Researcher: The target is a DNA binding protein Tfx C-terminal domain-containing protein from unclassified Candidatus Bathyarchaeota, possibly just one domain of it: MTDEQLDILGFRIDGLKQGEIARRLGTTRQNVSLIERRARGNILKAEATLRAYRRLQTAATVELKPSTHLVDVPRMLVDAADDTGVKISIDFALVYKELRDEASGSISGTRVVKPILLHILRNGRVDVEPI

The starting design is a 90-residue minibinder: SDEEELRELFRLFRENYRELERLERRMRRRGNEEVVALIQRMKDFLEIAMEAIDEVLESGDVSEESVEAFRILAELGEMYFEEVKSILRQ

A model of the two together, with the target as the first chain:
């Protein structure tokens, strides 16, 4: 992440549009757009790296197939954890907050409509990955 | 407090569990095996949720995020319970 990339992201967070940023930096809107795209690409790569590292720590994965009812998810997680000898974290209920926050496009009402992977980590946490 | 809210959610889950036990007995007497199976799925959900609340309370580490997560579980449970009641109204 270059200093220029950080500056541009900071301006965007403050609500400035790309044209305003270009005027402040003495450059073109096109150049600001390119640098912003590179900065966001760096963020996505860093997030993907952290996700990959967490998956190296995965003890089990549960697939929520389309038509799965969310009421069944706690049993599915408990059963998968028992099969691997991992005790699910006391915060396993946070899975539902993550489902709402990160996988809402894969859920309709009480049912899954697109596949979702639940990764049970060796430390007992559960990560949500919509596919 | 967050601990008080979590204890209130536990009582709600326990009350719902008891209501489901009464409904299950009625449905068994009527031979309604389909609804009995739906009730058993919800009872299993509530048992796991109540056990998780007990573990959080025993830890002494109760956060606003944990309480919010259990509120979401409570909302899901209510939606499912209404689905079961709707089937009974036919």
């Amino acid at each position: 992440m270059t200093d220029e990339q950080l500056d541009i992201l900071g301006f965007r967070i403050d609500g400035l549009k790309q044209g305003e940023i270009a005027r402040r930096l003495g450059t073109t809107r096109q150049n600001v757009s390119l640098i912003e795209r590179r900065a966001r690409g760096n963020i996505l790569k860093a997030e993907a790296t952290l996700r990959a590292y967490r998956r190296l720590q995965t003890a089990a994965t549960v697939e929520l197939k389309p038509s799965t009812h969310l009421v069944d998810v706690p049993r599915m997680l408990v059963d998968a954890a028992d099969d691997t000898g991992v005790k699910i974290s006391i915060d396993f209920a946070l899975v539902y907050k993550e489902l709402r926050d990160e996988a809402s496009g894969s859920i309709s009402g009480t049912r899954v409509v697109k596949p979702i992977l639940l990764h049970i980590l060796r430390n007992g946490r559960v990560d949500v990955e919509p596919i | 407090s967050d601990e008080e809210e979590l204890r209130e959610l536990f009582r709600l889950f326990r009350e719902n569990y008891r209501e489901l036990e009464r409904l299950e007995r009625r449905m068994r007497r009527r031979g309604n095996e389909e609804v009995v199976a739906l009730i058993q799925r919800m009872k299993d959900f509530l048992e796991i949720a109540m056990e998780a609340i007990d573990e959080v309370l025993e830890s002494g580490d109760v956060s606003e995020e944990s309480v919010e997560a259990f509120r979401i579980l409570a909302e899901l449970g209510e939606m499912y319970f209404e689905e079961v009641k709707s089937i009974l109204r036919q």

Where do they meet?

Modeller: Binder helices 2 and 3 cover a largely helical site. Target V71, P74, F92, A93 and Y96 offer hydrophobic surface, bordered by charged D72, R75, K97 and R100 and by loop residues H69 and G109 to R111. Every structure and effect here comes from computational prediction, not measurement. Each step is compared with the parent, the best design so far.

Researcher: What does I48P do, in helix 2?

Modeller: It is predicted to be strongly deleterious. Binder I48 rests against target P74, R75, V78 and F92. Proline keeps none of these contacts steadily, and binder A52 and E55 lose contacts too. Lacking a backbone NH, proline probably distorts the helix as well.

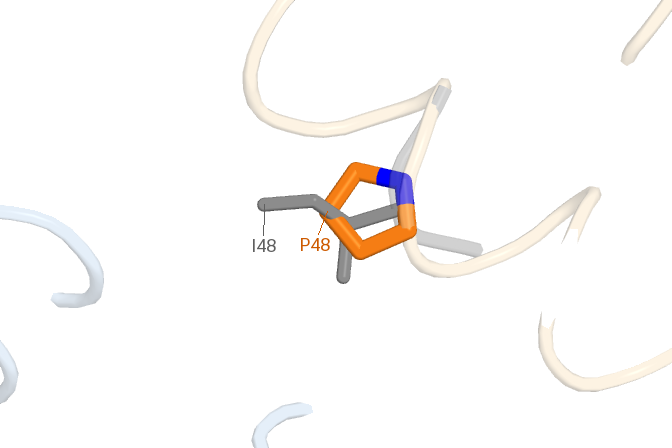
I48P, with the old binder laid onto the new pose, the old side chain gray and the new orange; no target residue (blue in close-ups) is near enough to be drawn. These views use one predicted model apiece and draw its polar contacts as dashes; some don't hold up in repeat predictions, and the text doesn't count them.

Researcher: And I48M/E65T?

Modeller: This variant is predicted to bind more tightly and becomes the parent. M48 retains target P74 and F92, while T65, in helix 3, keeps target K97 but leaves L94. Flexible methionine may fit better than branched isoleucine, but contacts are lost overall, so they don't explain the gain, and neither mutation can be credited alone.

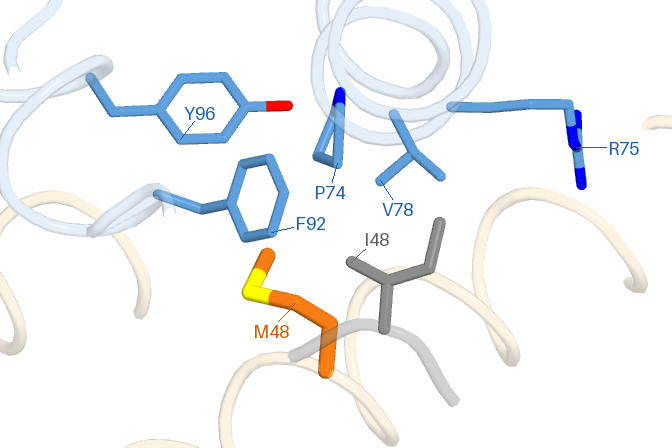
I48M with target P74, R75, V78, F92 and Y96.

Researcher: What about A69G/F70H/I72A, all in helix 3?

Modeller: The combination is computed to be highly unfavorable. Binder I72 spans target Y96, K97 and R100, whereas alanine reaches only Y96. G69 just grazes target A93 and K97, and H70 still meets A93. Losing isoleucine's broad hydrophobic cover is a plausible cause, though the three effects can't be separated.

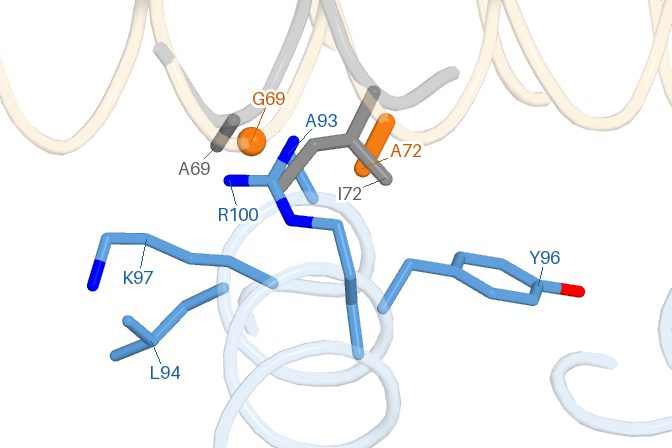
I72A and A69G with target A93, L94, Y96, K97 and R100.

Researcher: How does R41L fare?

Modeller: The model predicts much weaker binding. Binder R41, in helix 2, touches target V71 and forms a salt bridge with D72. With leucine, the complex cannot be placed reliably. Arginine does sit near the like charge of target R75, but its pairing with D72 apparently outweighs that.

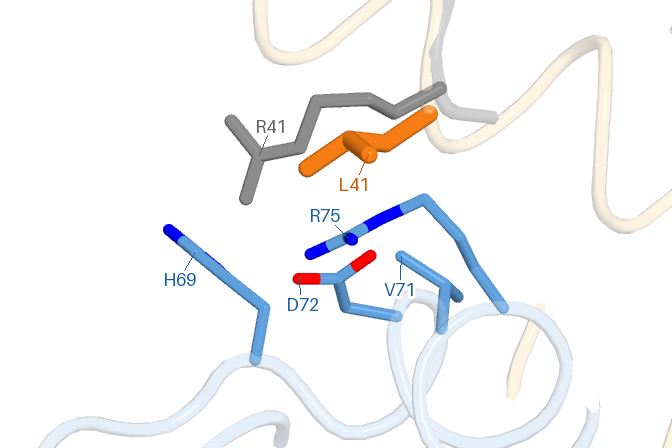
R41L with target H69, V71, D72 and R75.

Researcher: What happens with F45D/M48L/E75S?

Modeller: These are predicted to be severely deleterious together, leaving the binding mode uncertain. In the parent, binder F45 lies against target V71 and Y96, M48 meets P74 and F92, and binder E75 pairs with target R100. Aspartate would put a charge on hydrophobic surface and serine would forfeit a salt bridge. Leucine's share is unknown.

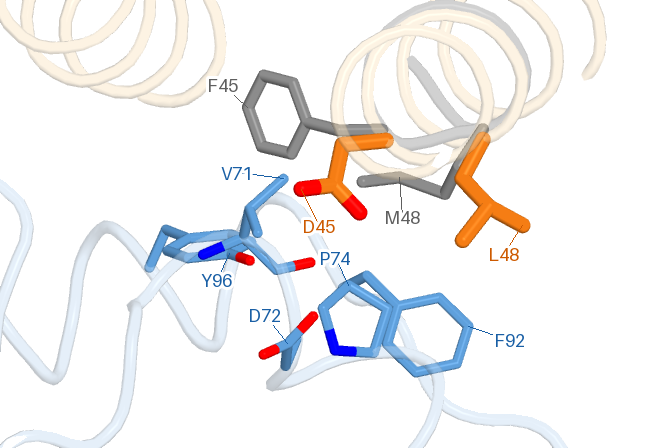
F45D and M48L, laid onto the parent's pose, with target V71, D72, P74, F92 and Y96.

Researcher: And I72F/M79R, along helix 3?

Modeller: The pair is computed to be very unfavorable, and no dependable arrangement emerges. An aromatic ring may be too bulky where binder I72 fits against target Y96, K97 and R100. Arginine replaces the methionine lying on target G109 and T110, possibly bringing positive charge near R111. Either could be responsible.

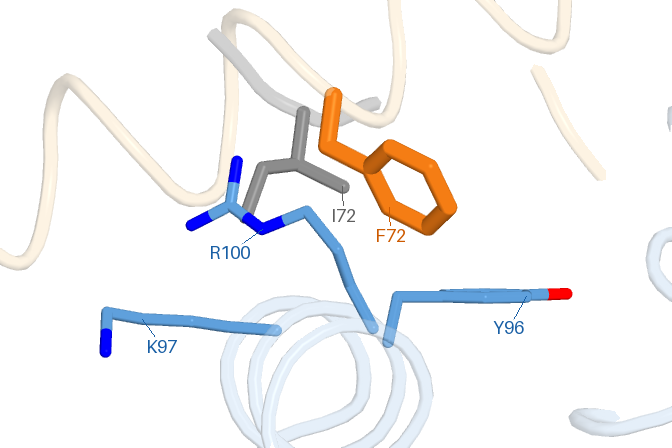
I72F with target Y96, K97 and R100.

Researcher: What does M79N do alone?

Modeller: It is predicted to bind more weakly. Asparagine loses target G109 and only brushes T110, and a new contact between binder Y80 and target L70 doesn't compensate. This short, polar amide seems to cover the loop poorly.

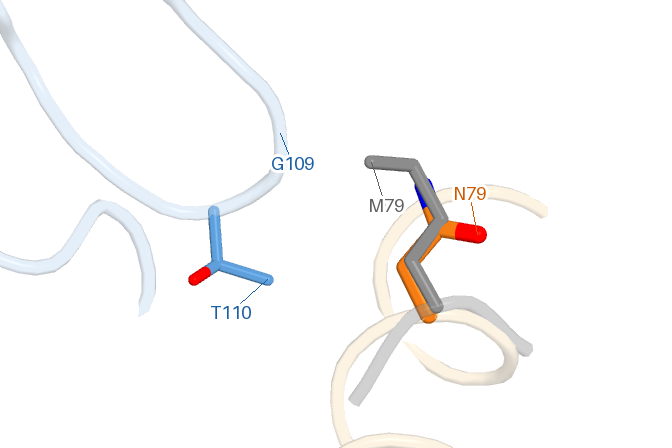
M79N with target G109 and T110.

Researcher: How about F45P/L73F?

Modeller: The predicted effect is strongly deleterious. Binder P45 keeps target V71 but loses Y96, while F73 keeps Y96 but loses A93. Both helices thus give up hydrophobic contact, and proline may also bend helix 2.

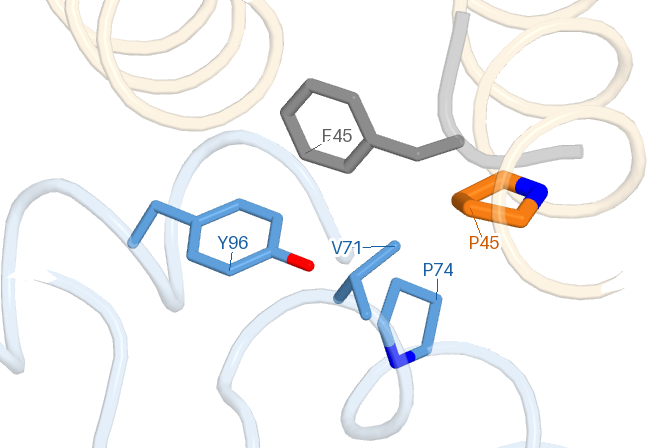
F45P with target V71, P74 and Y96.

Researcher: And D44E/L73M?

Modeller: That is predicted to be neutral, so the parent stays. Binder E44 preserves the salt bridge to target R75, and M73 meets A93 and Y96 as leucine does. Helix 2 gains some hydrophobic contacts, while binder Y80 loses its hydrogen bond to the target V71 backbone. Both mutations conserve side-chain character, which may explain the tolerance.

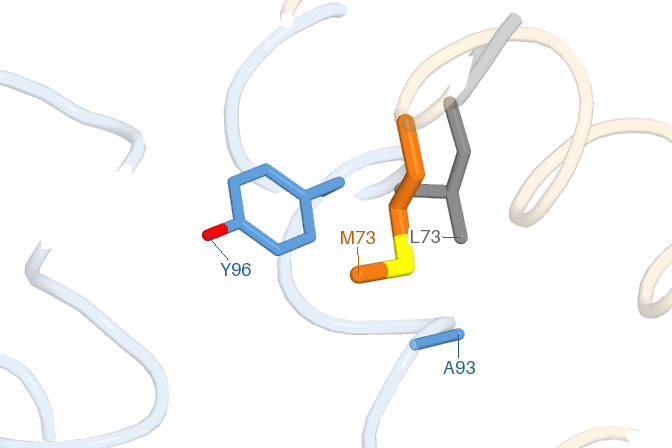
L73M with target A93 and Y96.

Researcher: What follows from A69R/E75V/E83V?

Modeller: Binding is predicted to be far weaker, with no trustworthy model of the complex. The valines remove the carboxylates of binder E75, paired with target R100, and E83, which pairs with R111 and hydrogen-bonds to target H69 and T110. Arginine also brings bulk and positive charge where binder A69 sits against target A93 and K97. All three could contribute.

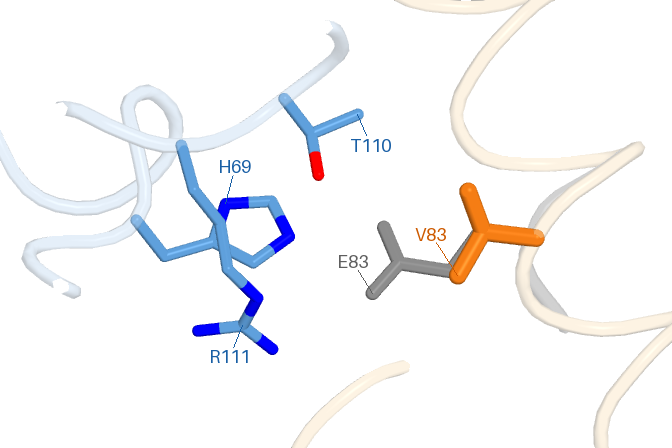
E83V, laid onto the parent's pose, with target H69, T110 and R111.

Researcher: What about L76A/M79F?

Modeller: This is computed to be highly unfavorable, and the binder's position becomes uncertain. Shortening binder L76 would withdraw hydrophobic contact from target Y96, while a rigid ring at binder position 79 may crowd target G109 and T110. Extra bulk at one position apparently doesn't make up for its loss at the other.

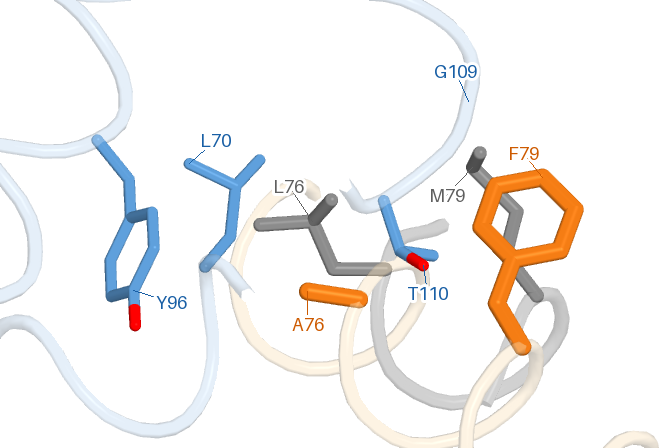
M79F and L76A with target L70, Y96, G109 and T110.

Researcher: And M48A/E75D?

Modeller: Together they are predicted to be strongly deleterious. Binder A48 loses target P74 and scarcely reaches F92. Binder D75 keeps its negative charge but no longer holds target R100. Both side chains seem too short, though their separate costs are unknown.

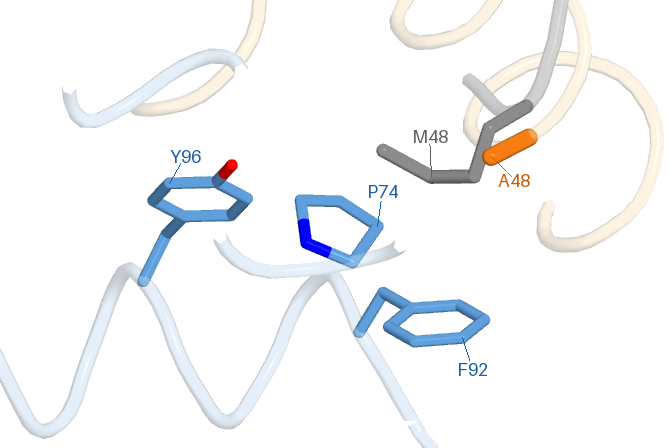
M48A with target P74, F92 and Y96.

Researcher: What does Y80T do, in helix 3?

Modeller: It is predicted to be beneficial and is carried forward. Threonine keeps target H69 and V71, giving up tyrosine's contact with T110 and its hydrogen bond to the V71 backbone. Binder F45 now reaches target P74, M48 reaches R75, and L76 reaches L70, although binder R41 leaves V71. The smaller side chain may let both helices settle closer.

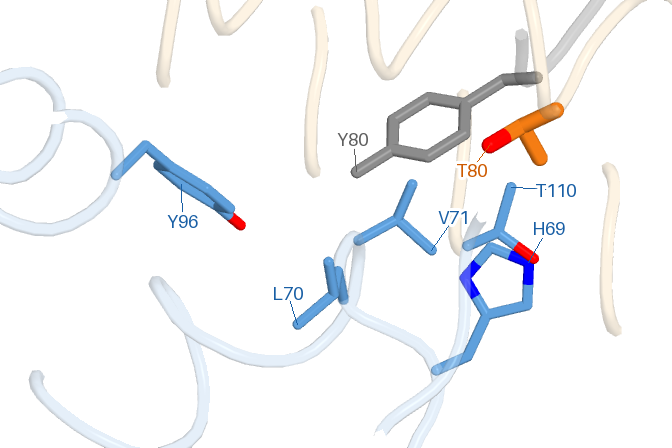
Y80T with target H69, L70, V71, Y96 and T110.

Researcher: How does M42L/A69G/L73M fare?

Modeller: Tighter binding is predicted, making this the new parent. Binder M73 keeps target Y96 and trades A93 for F92. G69 lightly touches target A93, Y96 and K97, where alanine rested on A93. L42, in helix 2, skims target V71, where methionine had no lasting contact.

Researcher: A69G and L73M appeared in earlier steps. What differs?

Modeller: Their accompanying mutations and the parent. Glycine might make room for methionine to reach target F92, but no variant isolates the cause. The result does suggest that A69G alone doesn't account for the earlier loss.

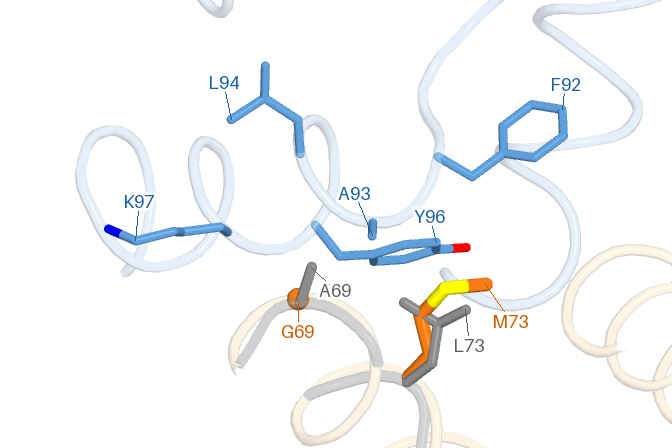
L73M and A69G with target F92, A93, L94, Y96 and K97.

Researcher: And M79T?

Modeller: The prediction is neutral, and the parent keeps methionine. Threonine loses target G109 but stays against T110, which binder E83 now also lies against. Compared with asparagine, this suggests that holding T110 matters more than reaching G109, although the parents differ.

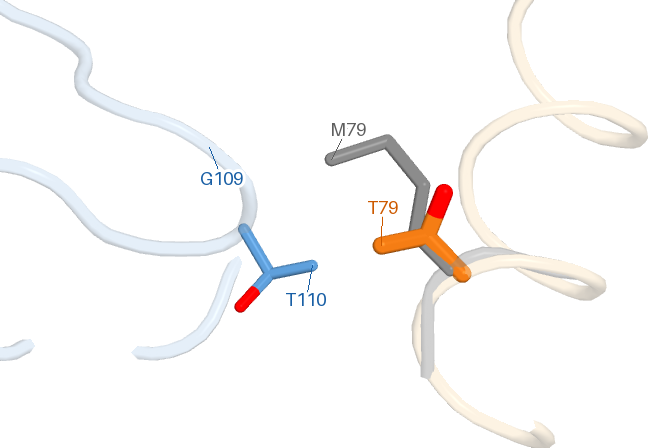
M79T with target G109 and T110.

Researcher: What about R41N/L76Q/E83D?

Modeller: The set is computed to be very unfavorable, with no reliable placement on the target. Asparagine removes the binder charge paired with target D72. Glutamine puts a polar group where binder L76 nestles among target L70, V71, Y96 and T110. Aspartate may fall short of the target partners of binder E83, namely H69, T110 and R111. Their individual effects remain unresolved.

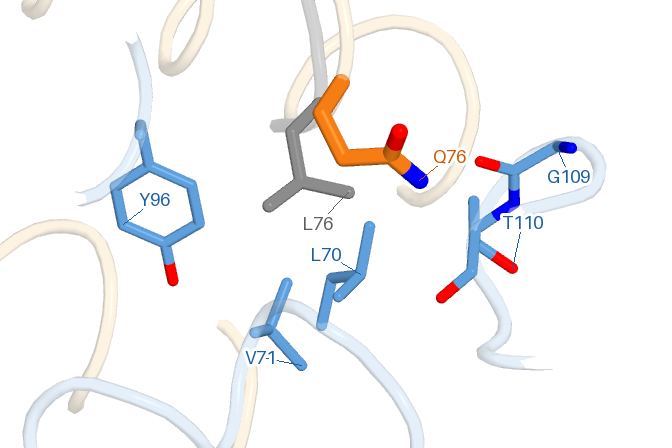
L76Q, laid onto the parent's pose, with target L70, V71, Y96, G109 and T110.

Researcher: Which design comes out best overall?

Modeller: The one carrying M42L/I48M/E65T/A69G/L73M/Y80T, which has a confidently modelled interface and is predicted to bind far more tightly than the start: SDEEELRELFRLFRENYRELERLERRMRRRGNEEVVALIQRLKDFLEMAMEAIDEVLESGDVSETSVEGFRIMAELGEMTFEEVKSILRQ

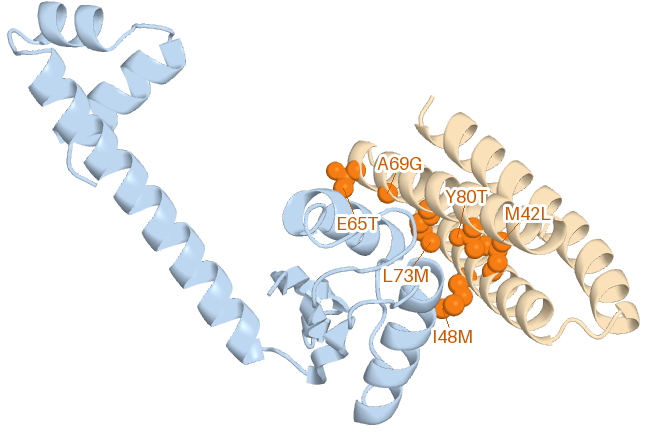
The final complex, with the target pale blue, the binder pale orange and side chains that differ from the start as orange spheres.

Researcher: So what does this target want from a binder?

Modeller: The predictions favor a hydrophobic center, with binder F45, M48, I72, M73 and L76 covering the target surface around V71, P74, F92 and Y96. Around it they favor complementary charges with enough reach: binder R41 for target D72, aspartate or glutamate at binder 44 for target R75, binder E75 for target R100, and binder E83 for target R111. Beside the target loops, they prefer threonine to tyrosine at binder 80 and accept methionine or threonine at 79.

They disfavor proline within helix 2, losing the arginine at binder 41, and asparagine at 79. Shrinking the central hydrophobic residues, making them polar, and shortening or neutralizing the glutamates also look costly, though that evidence comes from combined mutations.